Target, a patatin from Campylobacterales (possibly a single domain of it): MINFALCLSGGAARGAFHLGALAFFDEQNIKFEAFSGSSIGSIIAASYASGVSPLEQLKIFKSKELRKCIKFNPYLNGLLKIDTTNPLIKELLPIHKIEDIPKPLYICVYDYKNKELIYYDKGDVVNLCIASSALIPLFKPLKFENRKLLDGGLLNNIPVEPLLNKNYKICALDLLPRKERTLQKNYNPINLVKKRIFKTWHQNIDYAIKHTDIYITTNKLRETKMFTFDGLDELFKLGYKEASNHINSFR

Starting minibinder, 92 residues: MSKSEESRLVRFLSEHFVFSEAEIYFDELEDEDGDSDDKEEVKILANYYAKIFESLFDEFSKFLDKGDNSNEEIVNAVLDLYDEMRDIISED

Predicted complex (target, then binder):
Amino acid sequence: MINFALCLSGGAARGAFHLGALAFFDEQNIKFEAFSGSSIGSIIAASYASGVSPLEQLKIFKSKELRKCIKFNPYLNGLLKIDTTNPLIKELLPIHKIEDIPKPLYICVYDYKNKELIYYDKGDVVNLCIASSALIPLFKPLKFENRKLLDGGLLNNIPVEPLLNKNYKICALDLLPRKERTLQKNYNPINLVKKRIFKTWHQNIDYAIKHTDIYITTNKLRETKMFTFDGLDELFKLGYKEASNHINSFR
Amino acid sequence: MSKSEESRLVRFLSEHFVFSEAEIYFDELEDEDGDSDDKEEVKILANYYAKIFESLFDEFSKFLDKGDNSNEEIVNAVLDLYDEMRDIISED
């Protein structure tokens, strides 16, 4: 028996792609023994590992009632804040502690005060999922135990590291496929600066792809908005289809 | 929103969009042991995008100044602004 683990990348609303892939895996009785995620990937992994089906999650993400938990709040280092008292959050994340979830779950966050990535395997699910999704300037950093936590995807959007060396065949779903580069590069000074600044992000994505046994993505994701409440059904269908194209890798 | 406040908001957002690597943003406060070359490059990139983003932020500021928008309308406008700026930064 092959033990699979699943890594779910960040990508905001493109997370409906993850749900579509999970729906295909459910239909085919493909089981995962451990999970890791950044941002929306951590939310979906935590929800799924807690027993909330992909279709139930999709219904919640499409609901107007969930949208009401997002508030405009421009006074701090974040334009928006999340009202965690919304009852749909409890429906989405019914198990409160990571360590109480039946399968291992690792939530990737970035501690910008101490300059380190953290893969939480215990603690409050809602708070750590919010921390994993704390993308400046949209949402302010979460203060926690002398740490200031940000979205882990800022540095490591495909957090495979906590799944390594545990006898898993690792499946990763990537919501942010990188543009294929032509042989001729733009030598504009701005592009040279961009390359230097984003070097670590690219290196971590390269590392994740290299250490992933089943890597699922599609360039069609590049044609979709990340920060929207629309088009989730289409993204779901795309994720289902793309996962089905990899069925032989699970046999 | 005044022109001075709009310029600070544009610069702040441009710096955050350039920082998919957030560590550089919070090192901008330049201590003696910081990596000043990375901070200098971030400032150059932020200024470049701030000029490109001026019309986007002007439109957003006018939207806010109307003053009768619901929370949902403002949230959607913030998300649309962020998406558009991200697309421009990733443009090739």

The site was a largely hydrophobic surface of loops and helices, edged with basic residues. Binder helix 3 lay across target Phe72, Leu79, Leu80, Pro137, Leu138, Phe227 and Phe229. Helix 1 reached target Asn77, Ile136 and Lys115, while helix 2 met the target helix bearing Ile190, Val193 and Arg196.

All structures and effects were computed rather than measured, with each effect resting on how a predicted interface was rated.

## Step 1: F12L, D27P, I74T

Together, F12L, D27P and I74T were predicted to be harmless, and the starting design remained the incumbent. Binder position 12 shifted from target Asn77 to Leu76, and Thr74 rested against target Phe72 as isoleucine had. Proline at 27 removed a salt bridge to target Lys115, so that charge pair probably contributed little.

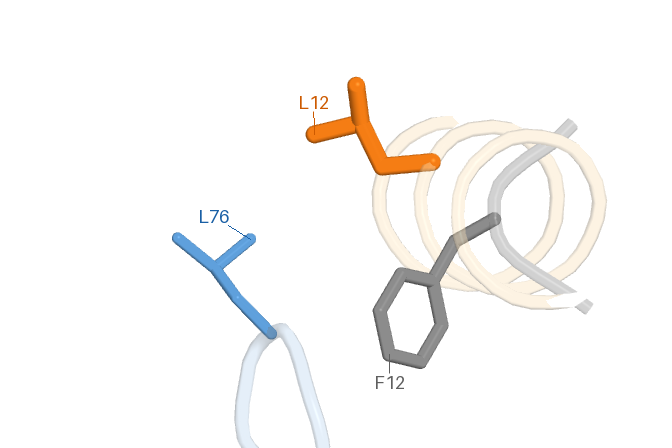
F12L beside target Leu76, with the old binder laid onto the new pose, the old side chain gray, the new one orange and the target blue. These views use one predicted model apiece and draw its polar contacts as dashes; a bond that most other predictions lack is treated as absent in the text.

## Step 2: E28N

The single replacement E28N was predicted to be helpful and was carried forward. Glu28, in binder helix 1, had made no lasting contact. Asn28 hydrogen-bonded to target Tyr110, lay against Leu155 and bonded through its own backbone to Thr200. Binder Ile24 also gained contact with target Tyr112. A short neutral amide probably settled beside the target leucine more readily than a carboxylate, which is costly to strip of water.

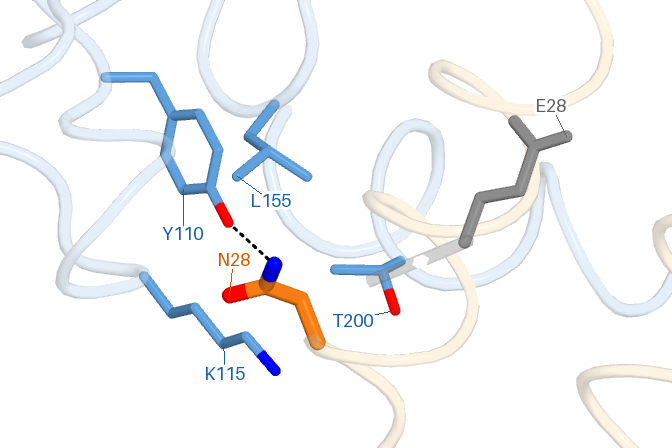
E28N among target Tyr110, Lys115, Leu155 and Thr200, with the old binder laid onto the new pose.

## Step 3: Y48H, Y82M

With Y48H and Y82M, the design was predicted to bind better and became the incumbent. Both positions kept their partners: His48 in helix 2 touched target Ile190, and Met82 in helix 3 touched target Leu135, Pro137, Leu138 and Phe227. Nearby, binder Val75 gained contact with target Phe229, and binder Arg86 with target Phe227. Flexible methionine may have fitted this nonpolar patch better than a rigid ring with a hydroxyl, though neither replacement was tested alone.

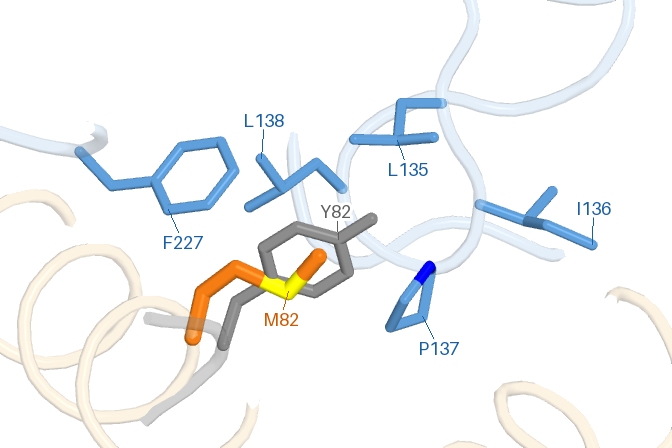
Y82M with target Leu135, Ile136, Pro137, Leu138 and Phe227.

## Step 4: S90D

S90D was predicted to be neutral and was not kept. Near the end of binder helix 3, Ser90 had only grazed target Lys194. Aspartate made a hydrogen bond to target Lys179, but through its backbone, so the new charge had no evident partner.

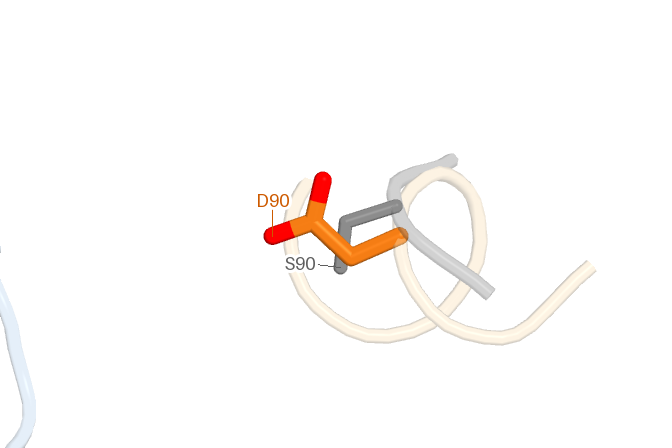
S90D, with no target residue near enough to be drawn.

## Step 5: E41D, V78I

The pairing of E41D and V78I was disfavored by the calculation, and the incumbent stood. Binder Asp41 kept the contact with target Val193 and the salt bridge to Arg196, and added Ile197. Binder Ile78 still met target Phe72 and Leu79 but lost Leu80. Helix 1 also gave up contacts with target Ile136, Leu155 and Thr200. The shorter acid or the bulkier hydrophobe may have shifted how the bundle sat.

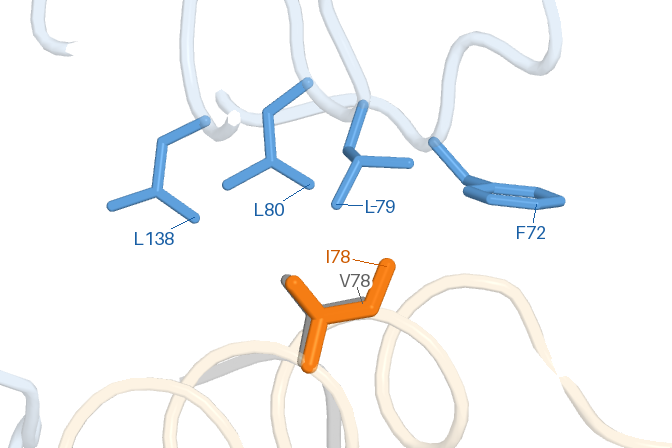
V78I with target Phe72, Leu79, Leu80 and Leu138.

## Step 6: L13Y, S20T, E21M

L13Y, S20T and E21M, all in helix 1, gave what was expected to be a stronger binder, and all were adopted. Binder Leu13 had touched target Leu79. Tyrosine instead lay against target Pro74 and Asn77 and hydrogen-bonded to the loop backbone from Pro74 through Asn77. Binder Thr20 contacted target Tyr112 and Ile136, where serine had only brushed the latter. Binder Met21 retained glutamate's contact with target Leu154 and added Ile136.

More nonpolar surface at 20 and 21 plausibly suited these hydrophobic neighbors, but the credit could not be divided among the replacements. The gain came despite a lost hydrogen bond from binder Tyr49 to target Lys194.

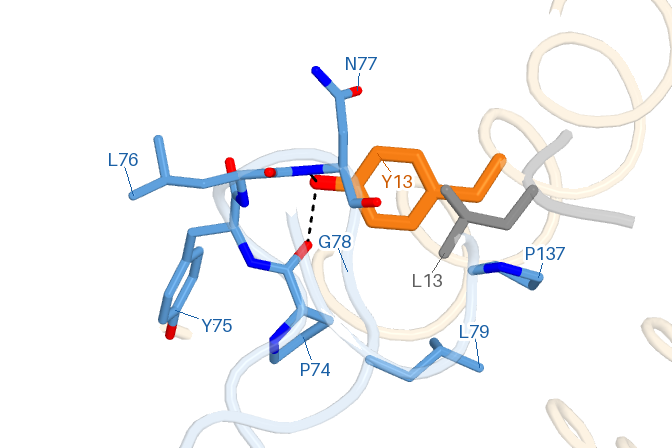
L13Y with target Pro74 through Leu79, and Pro137.

## Step 7: L79V, D92A

Combining L79V with D92A was predicted to be harmful, so neither was kept. The binder's Leu79 had spanned target Phe227, Thr228 and Phe229. The shorter valine no longer reached Phe229, and neither did binder Val75. At the binder's tail, Ala92 made only glancing contact with target Asn191. Thinner hydrophobic coverage seemed the likelier cause, and new hydrogen bonds from binder Asp83 to target Thr228 did not rescue the design.

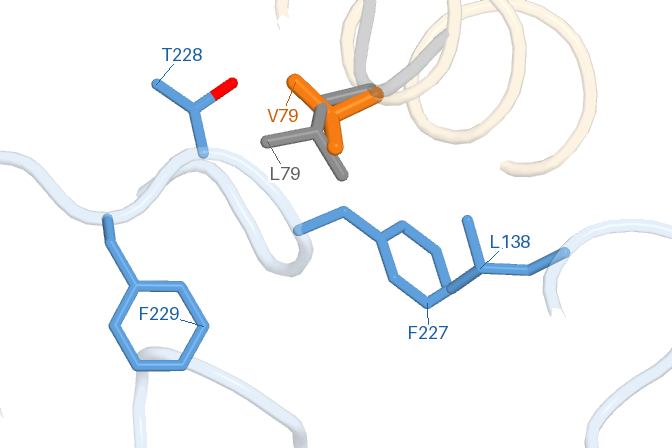
L79V with target Leu138, Phe227, Thr228 and Phe229.

## Step 8: I44A, N71E

The design carrying I44A and N71E was predicted to bind about as well as the incumbent, which stayed. Binder Ile44 had scarcely reached target Ile190, leaving alanine little to lose. Binder Asn71 had hydrogen-bonded to the backbone of target Ile70 and Phe72. Glutamate kept the Phe72 bond and the contact with target Lys71 but lost the Ile70 bond, consistent with its lack of a side-chain donor.

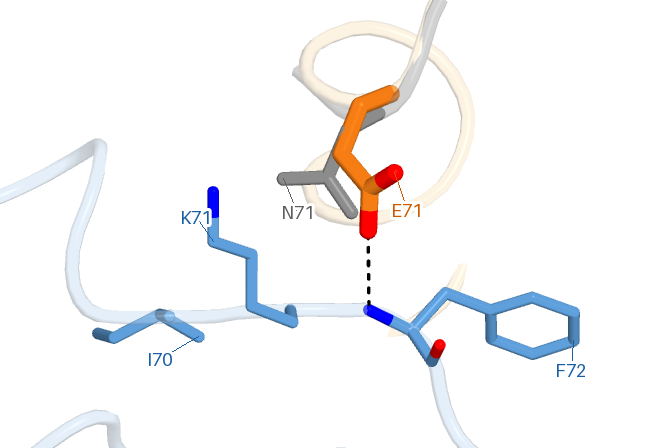
N71E with target Ile70, Lys71 and Phe72.

## Step 9: L64W, L79I

L64W with L79I was predicted to bind far worse and was discarded. In the incumbent, binder Leu64 touched target Phe72, and binder Leu79 covered target Phe227 through Phe229. The variant could not be placed reliably on the target, so no new contacts could explain the result. A bulky tryptophan or a β-branched isoleucine might each have disrupted packing that suited leucine.

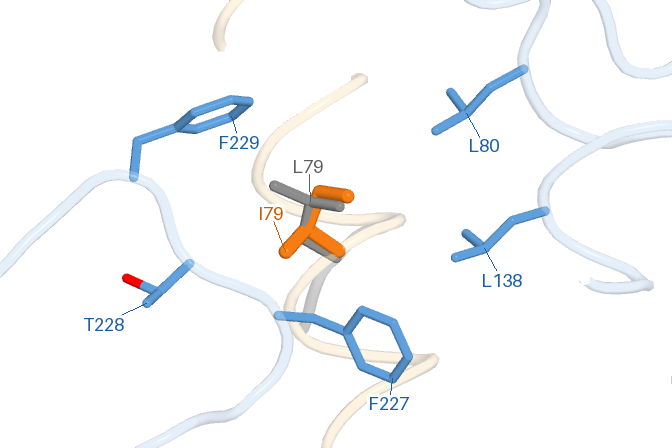
L79I with target Leu80, Leu138, Phe227, Thr228 and Phe229.

## Step 10: F17E, S90W

F17E and S90W yielded an expected weaker binder, leaving the incumbent in place. Binder Glu17 still touched target Pro137, but put a charge where an aromatic ring had met nonpolar surface. Binder Trp90 found new packing against target Phe198 and Trp201, while binder Tyr13 lost its bonds to the backbone of target Tyr75 and Leu76. Partly burying an acid was a plausible cost, although the tryptophan could also have disturbed the fit.

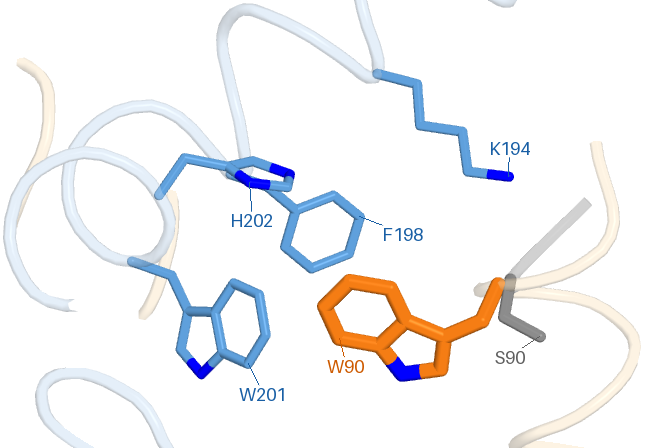
S90W with target Lys194, Phe198, Trp201 and His202.

## Step 11: L9S, E30D

L9S and E30D were neither favored nor disfavored by the calculation and were left behind. Binder Leu9 had skimmed target Pro74 and Tyr75. Serine hydrogen-bonded to the Pro74 backbone, but binder Tyr13 lost bonds to the same loop, perhaps an even trade. Position 30, in a binder loop, stayed at the fringe of target Thr200 and Gln203 with either acid.

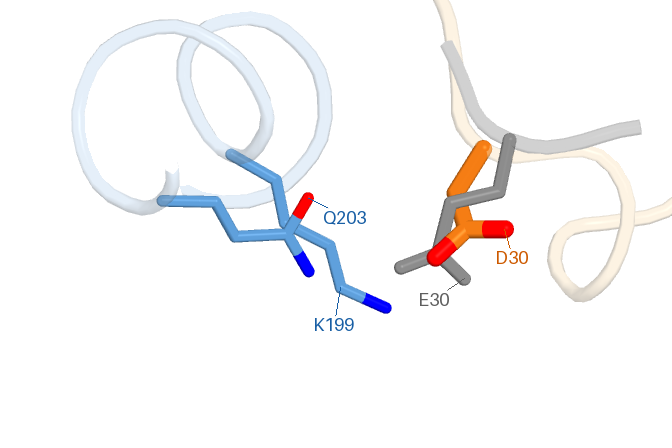
E30D with target Lys199 and Gln203.

## Step 12: E6D, Y13F

The replacements E6D and Y13F were predicted to be harmless, and the incumbent was unchanged. Binder Asp6 touched target Phe72 and Pro74, as glutamate had. Lacking the hydroxyl, binder Phe13 lost tyrosine's hydrogen bonds but lay along target Pro74, Tyr75, Asn77, Gly78 and Leu79. This suggested that ring packing could serve the loop about as well without those bonds.

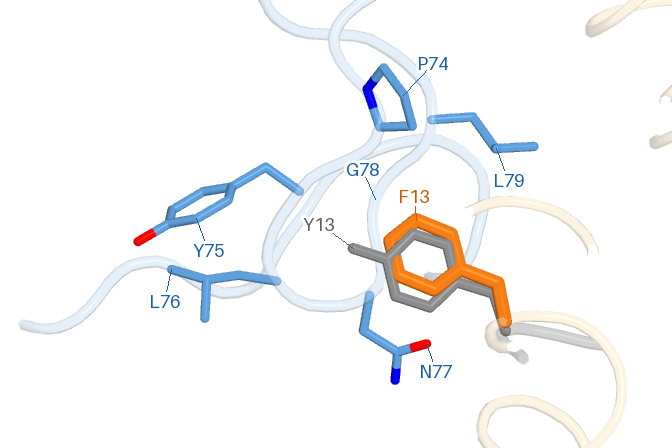
Y13F with the target loop from Pro74 through Leu79.

## Step 13: E41N, D83N

E41N together with D83N was favored by the calculation and became the incumbent. Each exchanged an acid for an amide and gave up a salt bridge. Binder Asn41 lost target Arg196 but stayed against Val193. Binder Asn83 lost its contact with target Lys225, the partner of a salt bridge from binder Asp80 in the starting design, while keeping its packing and backbone hydrogen bond at target Phe227. Neutral side chains may have been easier to bury beside valine and phenylalanine, though the contacts alone did not explain the gain.

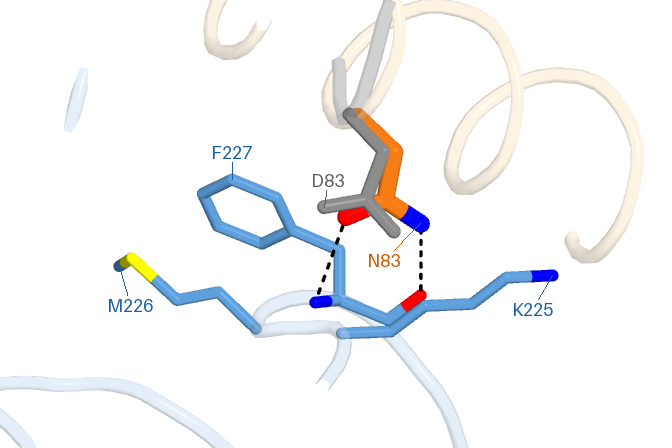
D83N with target Lys225, Met226 and Phe227.

## Step 14: F17W, L79V, M85F

F17W, L79V and M85F were jointly predicted to be very harmful and were rejected. Binder Trp17 kept target Pro137 but traded Ile136 for Asn77 and Leu79. Binder Val79 still met target Phe227 and Phe229, and binder Phe85 touched target Pro137 as methionine had. These contacts did not account for so large a drop, though enlarging both side chains around that proline may have crowded it.

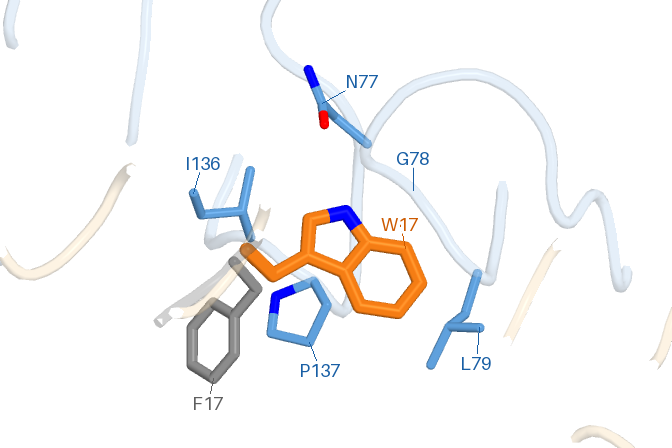
F17W with target Asn77, Gly78, Leu79, Ile136 and Pro137.

## The resulting design and what the predictions favored

The best design came from step 13 and was predicted to bind far better than the start, with a confidently modelled interface. It carried L13Y, S20T, E21M, E28N, E41N, Y48H, Y82M and D83N.

Final sequence: MSKSEESRLVRFYSEHFVFTMAEIYFDNLEDEDGDSDDKENVKILANHYAKIFESLFDEFSKFLDKGDNSNEEIVNAVLDLMNEMRDIISED

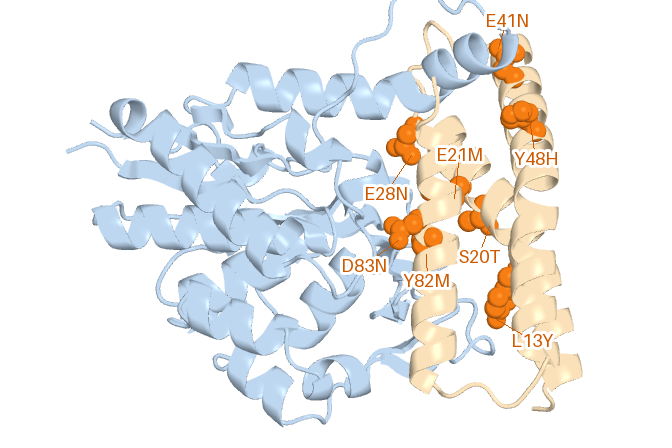
The final complex, with the target pale blue, the binder pale orange and side chains that differ from the start as orange spheres.

The predictions favored an aliphatic face on binder helix 3, with Val75, Val78, Leu79 and Met82 covering the target patch around Leu80, Pro137, Phe227 and Phe229. On helix 1 they favored tyrosine or phenylalanine at 13 for the target's Pro74 loop, and Phe17, Thr20 and Met21 around target Ile136. Neutral amides were preferred to acids at binder positions 28, 41 and 83, although only Asn28 was shown to help on its own.

The changes to avoid were β-branched residues at binder position 79, glutamate or tryptophan at 17, and added bulk at 64 or 78, each disfavored only in combination with other replacements. Binder positions 9, 12, 27, 30 and 44 appeared tolerant. Despite the site's basic rim, the predictions favored well-fitted nonpolar and neutral side chains over preserving every salt bridge.